Researcher: The surface our binder covers is a patch of strands and loops, with a helix at its edge, on a putative nucleotidyl transferase from Wanjuvirus. The binder is a three-helix miniprotein of 72 residues.

Target: MNKTVAKVLALCEVVIGKQGWVVGGAARDIDFGREPSDWDIVIPMGSEDSAHGFQTAEKIFNVLSQELGGKWEVSEAYPEANSSFDQRYLAIVQFEGEDGTSVDILLARAMTCKAVIESFDANINQCALIVPEGIAPCVVWLTPDHVRPTKLEFLRNDLTPERALHVLKIAEEIGIESPSA

Starting design: RSFLEKFRELLEKLDDDDDENDEELEKILKQILKIFENLIKFFGDDDDESDILKEMKEQLERAIEKVERRRQ

Predicted complex (target, then binder):
């Protein structure tokens, strides 16, 4: 796992007192032996309290800025009147490290990481890293029997054509069968 | 093939009374325990998978205690 991402994960846990999880594309890429380009960290807050979520996002942003340096971009973590903000999340913190590592930190309303990744758009994204102390990370899949998929299935019907084509391209690159026409 | 089958096979090997590997066995069992604890958090307390993992965790804790006693 990327060293900057490991530091971000650890710092978030210290600030919040809750475990975060690397999910989706980065976890999938690691399982297939690929280098991840973007990292998503999910923190299940188990809460509908948007004000607390926003305050927590501010604390994380301040700690990451102080401890890690780098380029810091804040977006969507402070939506004032954005009705299109993804309702699965209380807040989102976007971070770019000095090494160019891009991390989104997603403070989710759900109580568990499983619940968050159940909502993902394709089966090839329904995975997370398990990072036990002193042990190499391993990947958990929500697919049947908890194994990596062999055939791509879209799980949502609201994907933009651009997003759908991106997912199809990734499936082809990692040797996963495209869905039936 | 499944992780559960591998876990069960590991527990059966504990009855092998081979003390020369007990230090490495204890290390491996403790690593598996940490993995179970993380998976239970990932799924959450109310999930059927967590119920299975909690039962396996109890068996694993007893196995670790048995190995620790054999090493004394």
């Amino acid at each position: 796992m990327n060293k900057t991402v490991a530091k971000v994960l650890a710092l978030c846990e210290v600030v919040i007192g809750k475990q975060g999880w690397v999910v989706g594309g980065a976890a999938r890429d690691i399982d297939f032996g690929r280098e991840p380009s973007d990292w998503d960290i999910v923190i299940p807050m188990g809460s509908e309290d948007s004000a607390h979520g926003f305050q927590t996002a501010e604390k994380i942003f301040n700690v990451l800025s102080q401890e890690l340096g780098g380029k810091w971009e804040v977006s969507e973590a402070y939506p004032e009147a954005n009705s299109s903000f993804d309702q699965r999340y209380l807040a989102i913190v976007q971070f770019e490290g000095e090494d160019g590592t891009s991390v989104d930190i997603l403070l989710a309303r759900a109580m568990t990481c499983k619940a968050v990744i159940e909502s993902f758009d394709a089966n090839i994204n329904q995975c997370a890293l398990i990072v036990p102390e002193g042990i190499a990370p391993c990947v958990v899949w929500l697919t049947p029997d908890h194994v990596r998929p062999t055939k791509l299935e879209f799980l949502r019907n609201d994907l933009t054509p651009e997003r759908a084509l991106h997912v199809l391209k990734i499936a082809e690159e990692i040797g996963i069968e495209s869905p039936s026409a | 093939r499944s992780f559960l089958e591998k876990f069960r096979e590991l527990l059966e090997k504990l009855d092998d009374d081979d003390d020369e590997n007990d230090e490495e066995l204890e290390k491996i069992l403790k690593q598996i325990l940490k993995i179970f604890e993380n998976l239970i958090k990932f799924f959450g307390d109310d999930d059927d998978e967590s119920d299975i993992l909690k039962e396996m965790k109890e068996q694993l804790e007893r196995a670790i205690e048995k190995v620790e006693r054999r090493r004394q």

How do they meet?

Modeller: Mostly through the binder's second helix, which lies across the target's Trp21, Ile130, Ile135 and Val140, with Lys114 and His146 near its end. Every structure and outcome here is a model's prediction, with no binding measurements behind it.

Researcher: What does F42D do, late in that helix?

Modeller: Predicted affinity decreases sharply. Phe42 packs against the target's Trp21, Cys113, Ile117, Ile130 and their neighbours, and its backbone hydrogen-bonds to that of Lys114. With aspartate, the model cannot place the binder reliably, probably because a charge is costly to bury among such nonpolar groups.

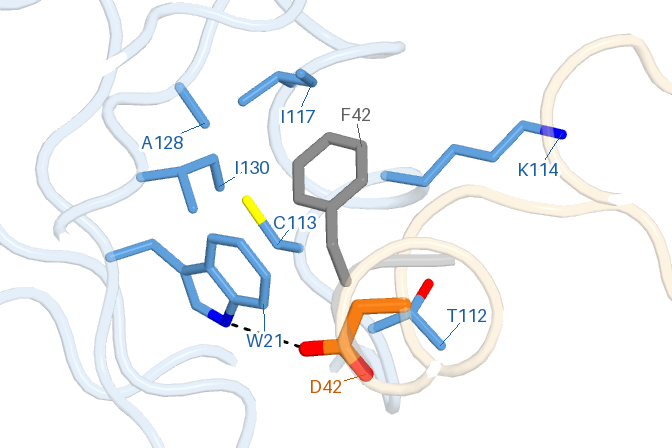
F42D near the target's Trp21, Cys113 and Ile130, with the old side chain gray, the new one orange and target residues blue. Only one of the repeated predictions is pictured each time, with dashes for its possible hydrogen bonds; the text follows the consensus of the predictions, so the two can differ.

Researcher: And K41V with G44S?

Modeller: The modelled interaction gets weaker than in the starting design. Lys41 only grazes the target's Gln19 and Trp21, as Gly44 does Thr112, yet the pose becomes uncertain. Such light contacts explain little, though glycine may allow a turn after the helix that serine resists.

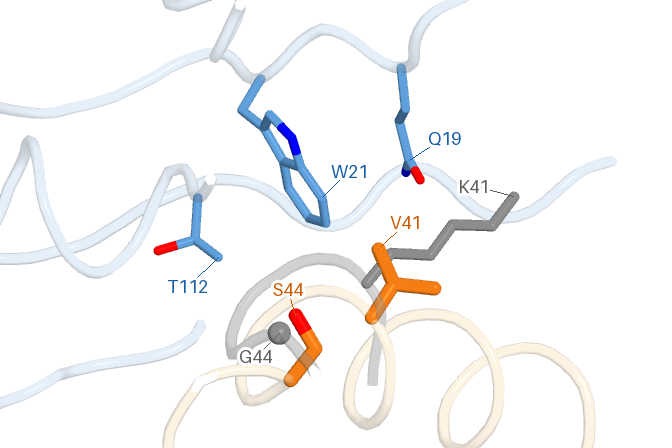
K41V and G44S, with the target's Gln19, Trp21 and Thr112.

Researcher: What about D47P, in the loop after that helix?

Modeller: It is less likely to bind, by the model. Asp47 forms a salt bridge with the target's Lys114, whereas proline makes no lasting contact. The binder's Asp46 takes over the bridge, but Phe42 loses its backbone hydrogen bond, so proline may be distorting the loop.

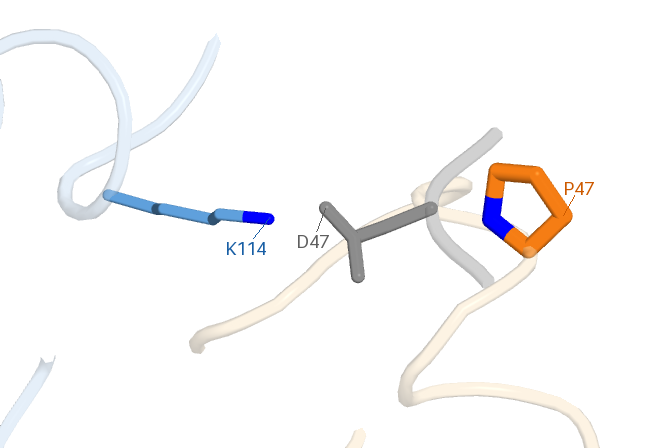
D47P beside the target's Lys114.

Researcher: How does F42V fare?

Modeller: Predicted affinity increases, making this the best design so far. Valine keeps only the packing on the target's Trp21 and Cys113 and the backbone bond to Lys114. The binder's Phe43 now reaches Leu142, while its Asn38 loses a hydrogen bond to Gln19. A smaller side chain that is still nonpolar may let the helix settle more comfortably.

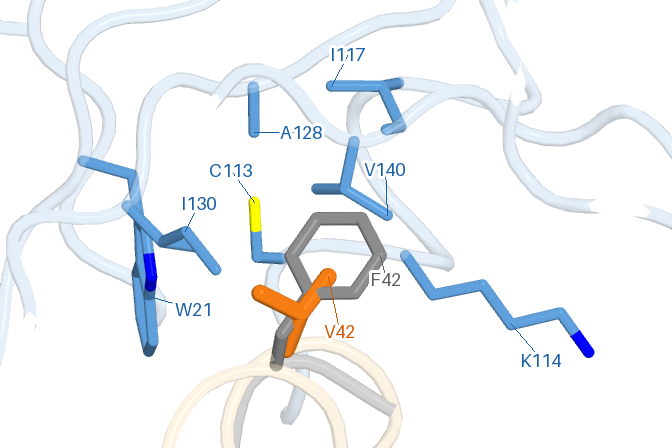
F42V with the target's Trp21, Cys113 and Lys114.

Researcher: Keeping Val42, what if we add F43L and G44S?

Modeller: The modelled interaction gets much weaker. Phe43 lies against the target's Lys114, Leu142 and His146, and Gly44 skims Thr112; afterwards, no dependable pose emerges. Losing the ring or the flexible glycine could each be responsible.

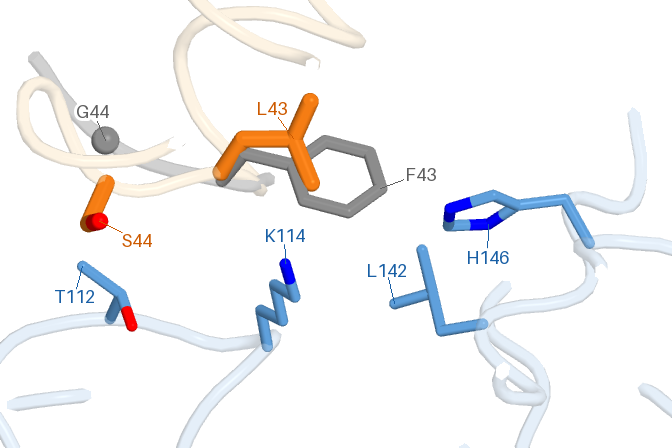
F43L and G44S near the target's Thr112, Lys114, Leu142 and His146.

Researcher: And K6R in the first helix, with K34A in the second?

Modeller: Predicted affinity is about the same, so neither is kept. Arg6 lacks the salt bridge Lys6 makes with the target's Asp145. Ala34 gives up packing on Ile135 and a hydrogen bond to the Glu133 backbone, while the binder's Ile35 gains contact with Pro132. Both lysines seem replaceable here.

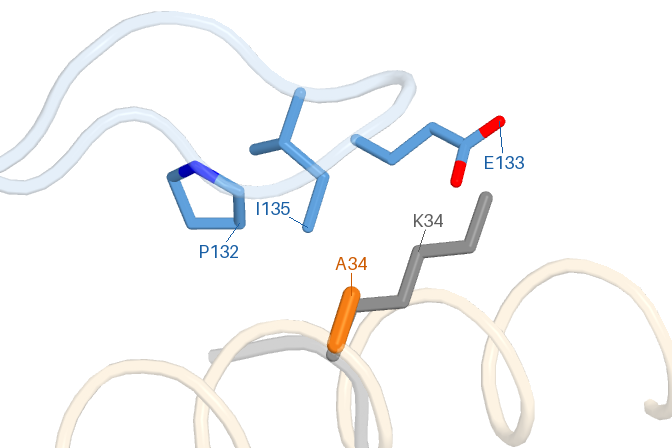
K34A with the target's Pro132, Glu133 and Ile135.

Researcher: What happens with K41G and E49S?

Modeller: By the model, this design is less likely to bind. Glu49, in the third helix, packs on and hydrogen-bonds to the target's His146, which the shorter serine hardly reaches. Gly41 still brushes Trp21, but glycine tends to destabilize helices, so either edit could contribute.

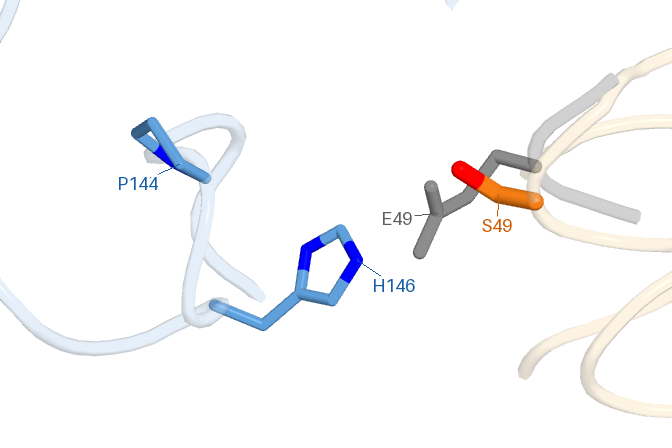
E49S near the target's Pro144 and His146.

Researcher: Suppose we pair F43T with E49I.

Modeller: There is a large decrease in predicted affinity. Both original residues touch the target's His146, and without them the binder's placement is uncertain. Threonine lacks the broad ring and isoleucine's side chain cannot hydrogen-bond, but their effects cannot be separated.

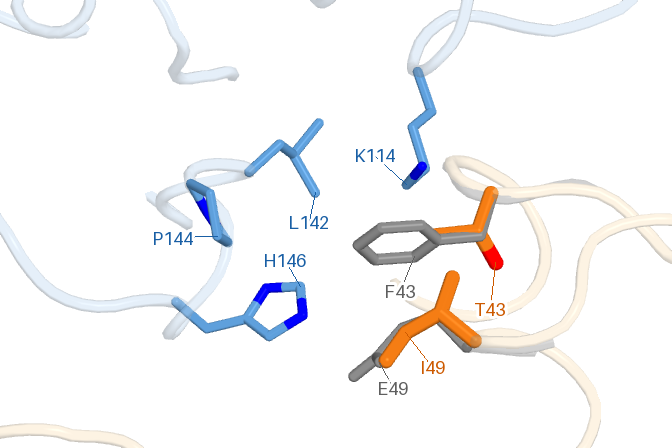
F43T and E49I with the target's Lys114, Leu142 and His146.

Researcher: What about F43D alone?

Modeller: The modelled interaction gets weaker. Aspartate still touches the target's Lys114 but loses Leu142 and His146. The binder's Glu49 gains a salt bridge to Lys114, while its Asp47 stops packing there. Charge apparently cannot make up for the ring's nonpolar surface.

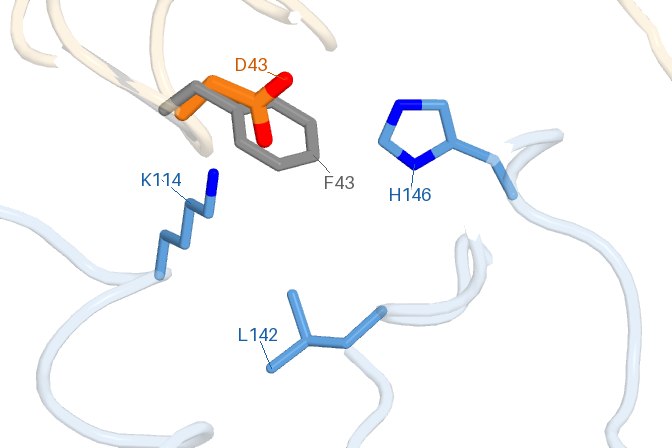
F43D beside the target's Lys114, Leu142 and His146.

Researcher: How about F3W near the N-terminus, with D51I in the third helix?

Modeller: Predicted affinity increases greatly, and this becomes the best design so far. Phe3 rests on the target's His146, whereas Trp3 packs on Val140 and makes a backbone-to-backbone hydrogen bond with Val139. The binder's Arg1 also bonds to the Val139 backbone, and the backbones of Arg1 and Ser2 both bond to the target's Asp31. The binder's Lys34 leaves Ile135.

The N-terminus thus seems to become a second anchor. Position 51 has no steady target contact before or after, but it could act through the fold, so tryptophan cannot take sole credit.

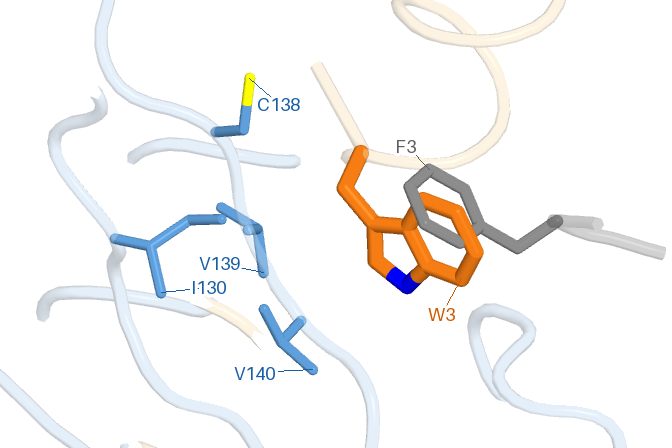
F3W, with the old binder laid onto the new pose, near the target's Ile130, Cys138, Val139 and Val140.

Researcher: Building on that, what do S2T and K34S give?

Modeller: The modelled interaction gets stronger, so both join the best design so far. Thr2 keeps the backbone bond to the target's Asp31. Ser34 trades a salt bridge with Glu133 for a hydrogen bond to its backbone, and packs on it and Pro132. A short polar side chain may fit this loop more closely.

Elsewhere, the binder's Trp3 gains His146, its Glu5 pairs with Arg148, and its Gln31 bonds to the Gly134 backbone, while Asn38 loses Pro132 and Phe43 loses Leu142. Which edit drives the gain is unresolved.

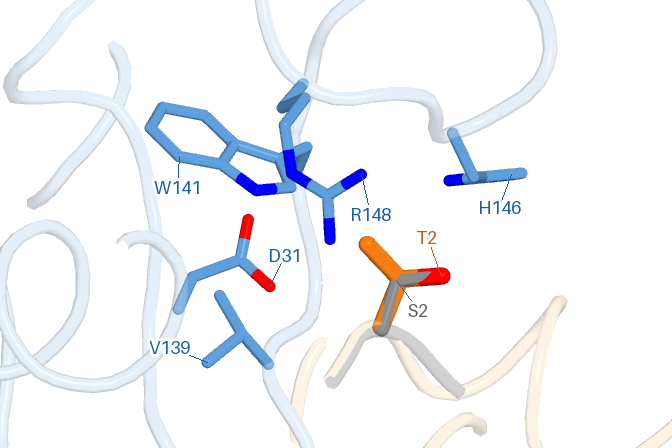
S2T with the target's Asp31, Val139, Trp141 and Arg148.

Researcher: And L4V with K41R?

Modeller: The design is about as likely to bind, by the model, and is not kept. Val4, like leucine, only skirts the target's Asp145 and His146. Arg41 packs on Trp21 as lysine does, so the interface changes little.

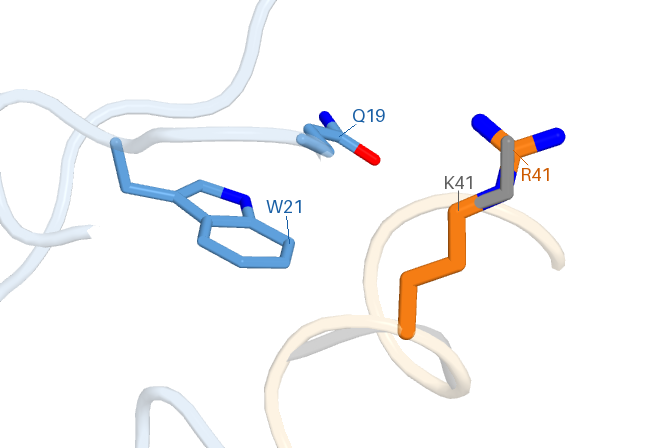
K41R near the target's Gln19 and Trp21.

Researcher: What about R1M with F43L?

Modeller: Predicted affinity decreases steeply. Met1 loses the backbone bonds to the target's Asp31 and Val139, and the binder's Thr2 and Trp3 lose theirs too. Leu43 keeps Lys114 but drops Val140 and His146. New packing, including the binder's Trp3 on Asp145 and Leu39 on His146, does not compensate. Both anchors are disturbed, so neither edit can be singled out.

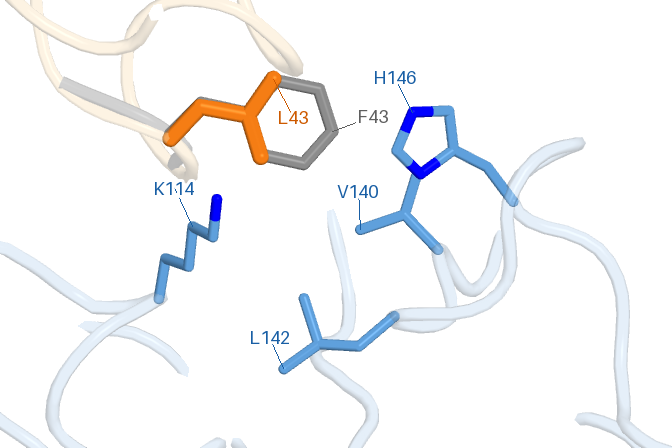
F43L with the target's Lys114, Val140, Leu142 and His146.

Researcher: And L4V with E9I, both in the first helix?

Modeller: The modelled interaction becomes far weaker. Val4 loses leucine's faint contacts, and position 9 has no steady ones either way, yet the binder's Arg1 and Thr2 lose their backbone bonds to the target. Since L4V is tolerated alongside K41R, I suspect E9I or the combination, perhaps through a shift in the helix.

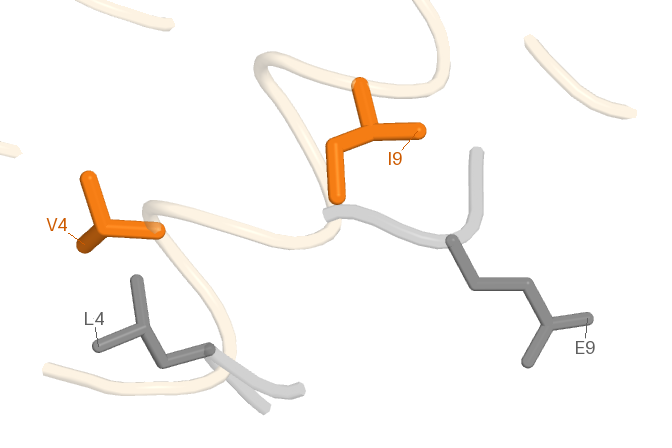
L4V and E9I, with the old binder laid onto the new pose and no target residue close enough to draw.

Researcher: What does T2E do?

Modeller: It makes the design much less likely to bind, by the model. Glu2 loses threonine's backbone bond to the target's Asp31, and the backbone bonds of the binder's Arg1 and Trp3 go too, despite extra packing by Leu39, Phe43 and Glu49. Glutamate may be repelled by Asp31. It also lacks the hydroxyl with which serine or threonine can cap the start of a helix.

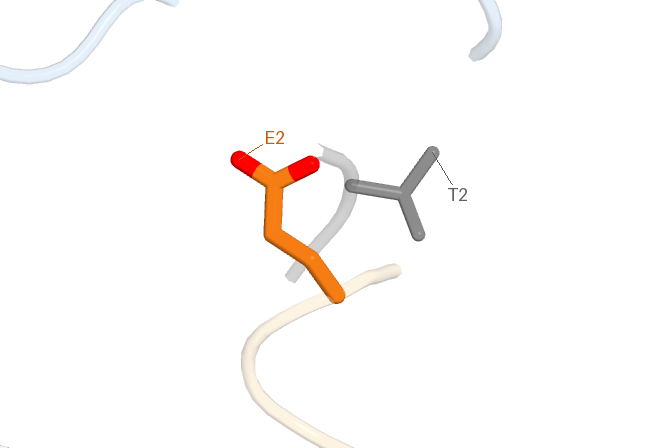
T2E, with the old binder laid onto the new pose and no target residue near enough to show.

Researcher: And K41R by itself?

Modeller: Predicted affinity holds about steady, so Lys41 stays. Both residues pack on the target's Trp21, and either long, positive side chain seems suited to lying along that ring.

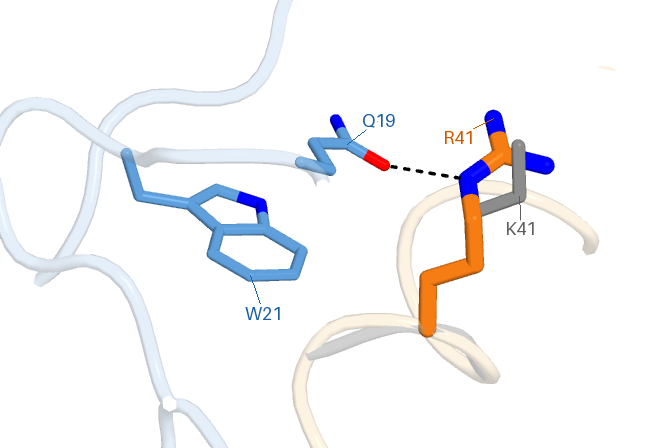
K41R beside the target's Gln19 and Trp21.

Researcher: How about L11E with E49D?

Modeller: The modelled interaction is essentially unchanged, and neither is adopted. Position 11, in the first helix, makes no regular target contact with either residue. Asp49 is shorter than glutamate, but preserves the hydrogen bond to the target's His146.

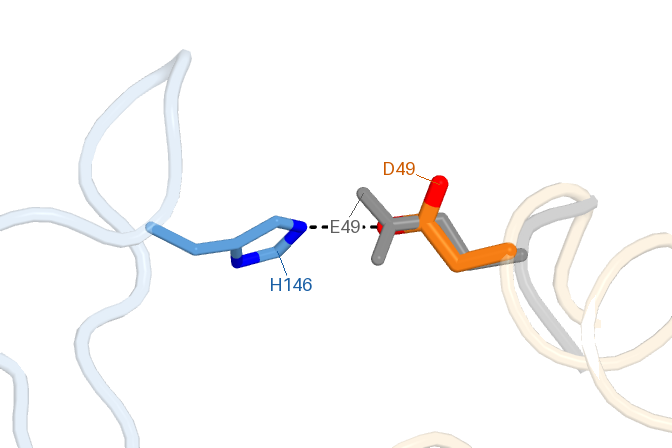
E49D with the target's His146.

Researcher: And R62K, in the third helix?

Modeller: There is no appreciable change in predicted affinity. One positive residue replaces another, and neither holds a contact with the target, so Arg62 stays.

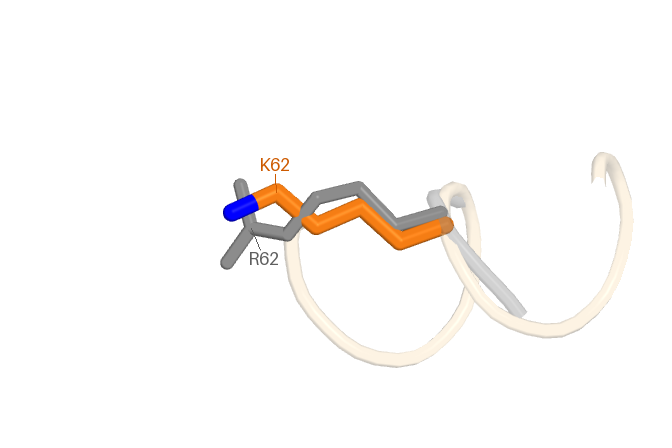
R62K, with no target residue close enough to draw.

Researcher: Which design is best overall?

Modeller: The one carrying S2T, F3W, K34S, F42V and D51I. Its predicted affinity is far higher than that of the starting design, and the model is confident in its interface.

Final design: RTWLEKFRELLEKLDDDDDENDEELEKILKQILSIFENLIKVFGDDDDESIILKEMKEQLERAIEKVERRRQ

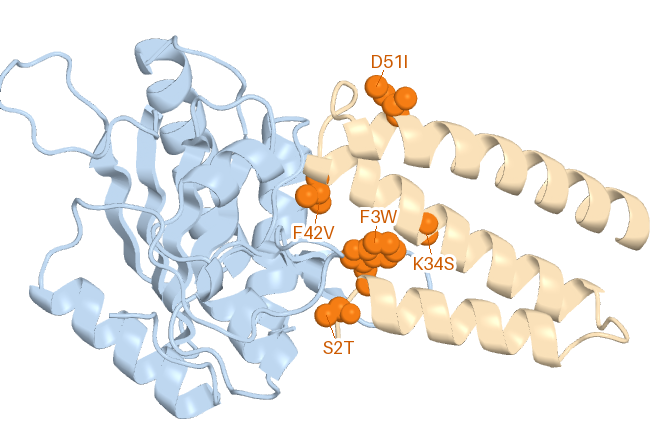
The whole final complex, with the target pale blue, the binder pale orange and side chains that differ from the start as orange spheres.

Researcher: So what does this target want from a binder?

Modeller: The predictions favor two anchors. One is an N-terminus whose backbone bonds to the target's Asp31 and Val139, with Arg1, a small hydroxyl side chain at position 2, and Trp3 against Val140 and His146. The other is the second helix and its loop: a compact nonpolar residue at 42 against the target's Trp21 and Cys113, the Phe43 ring against Lys114 and His146, and Asp47 paired with Lys114. Around these, the binder can use serine at 34, lysine or arginine at 41, and either acidic residue at 49 to meet His146.

The predictions argue against acidic residues at binder positions 2, 42 and 43, and against proline at 47. With less certainty, since those edits come in pairs, they also discourage replacing Arg1, Glu9 or Gly44.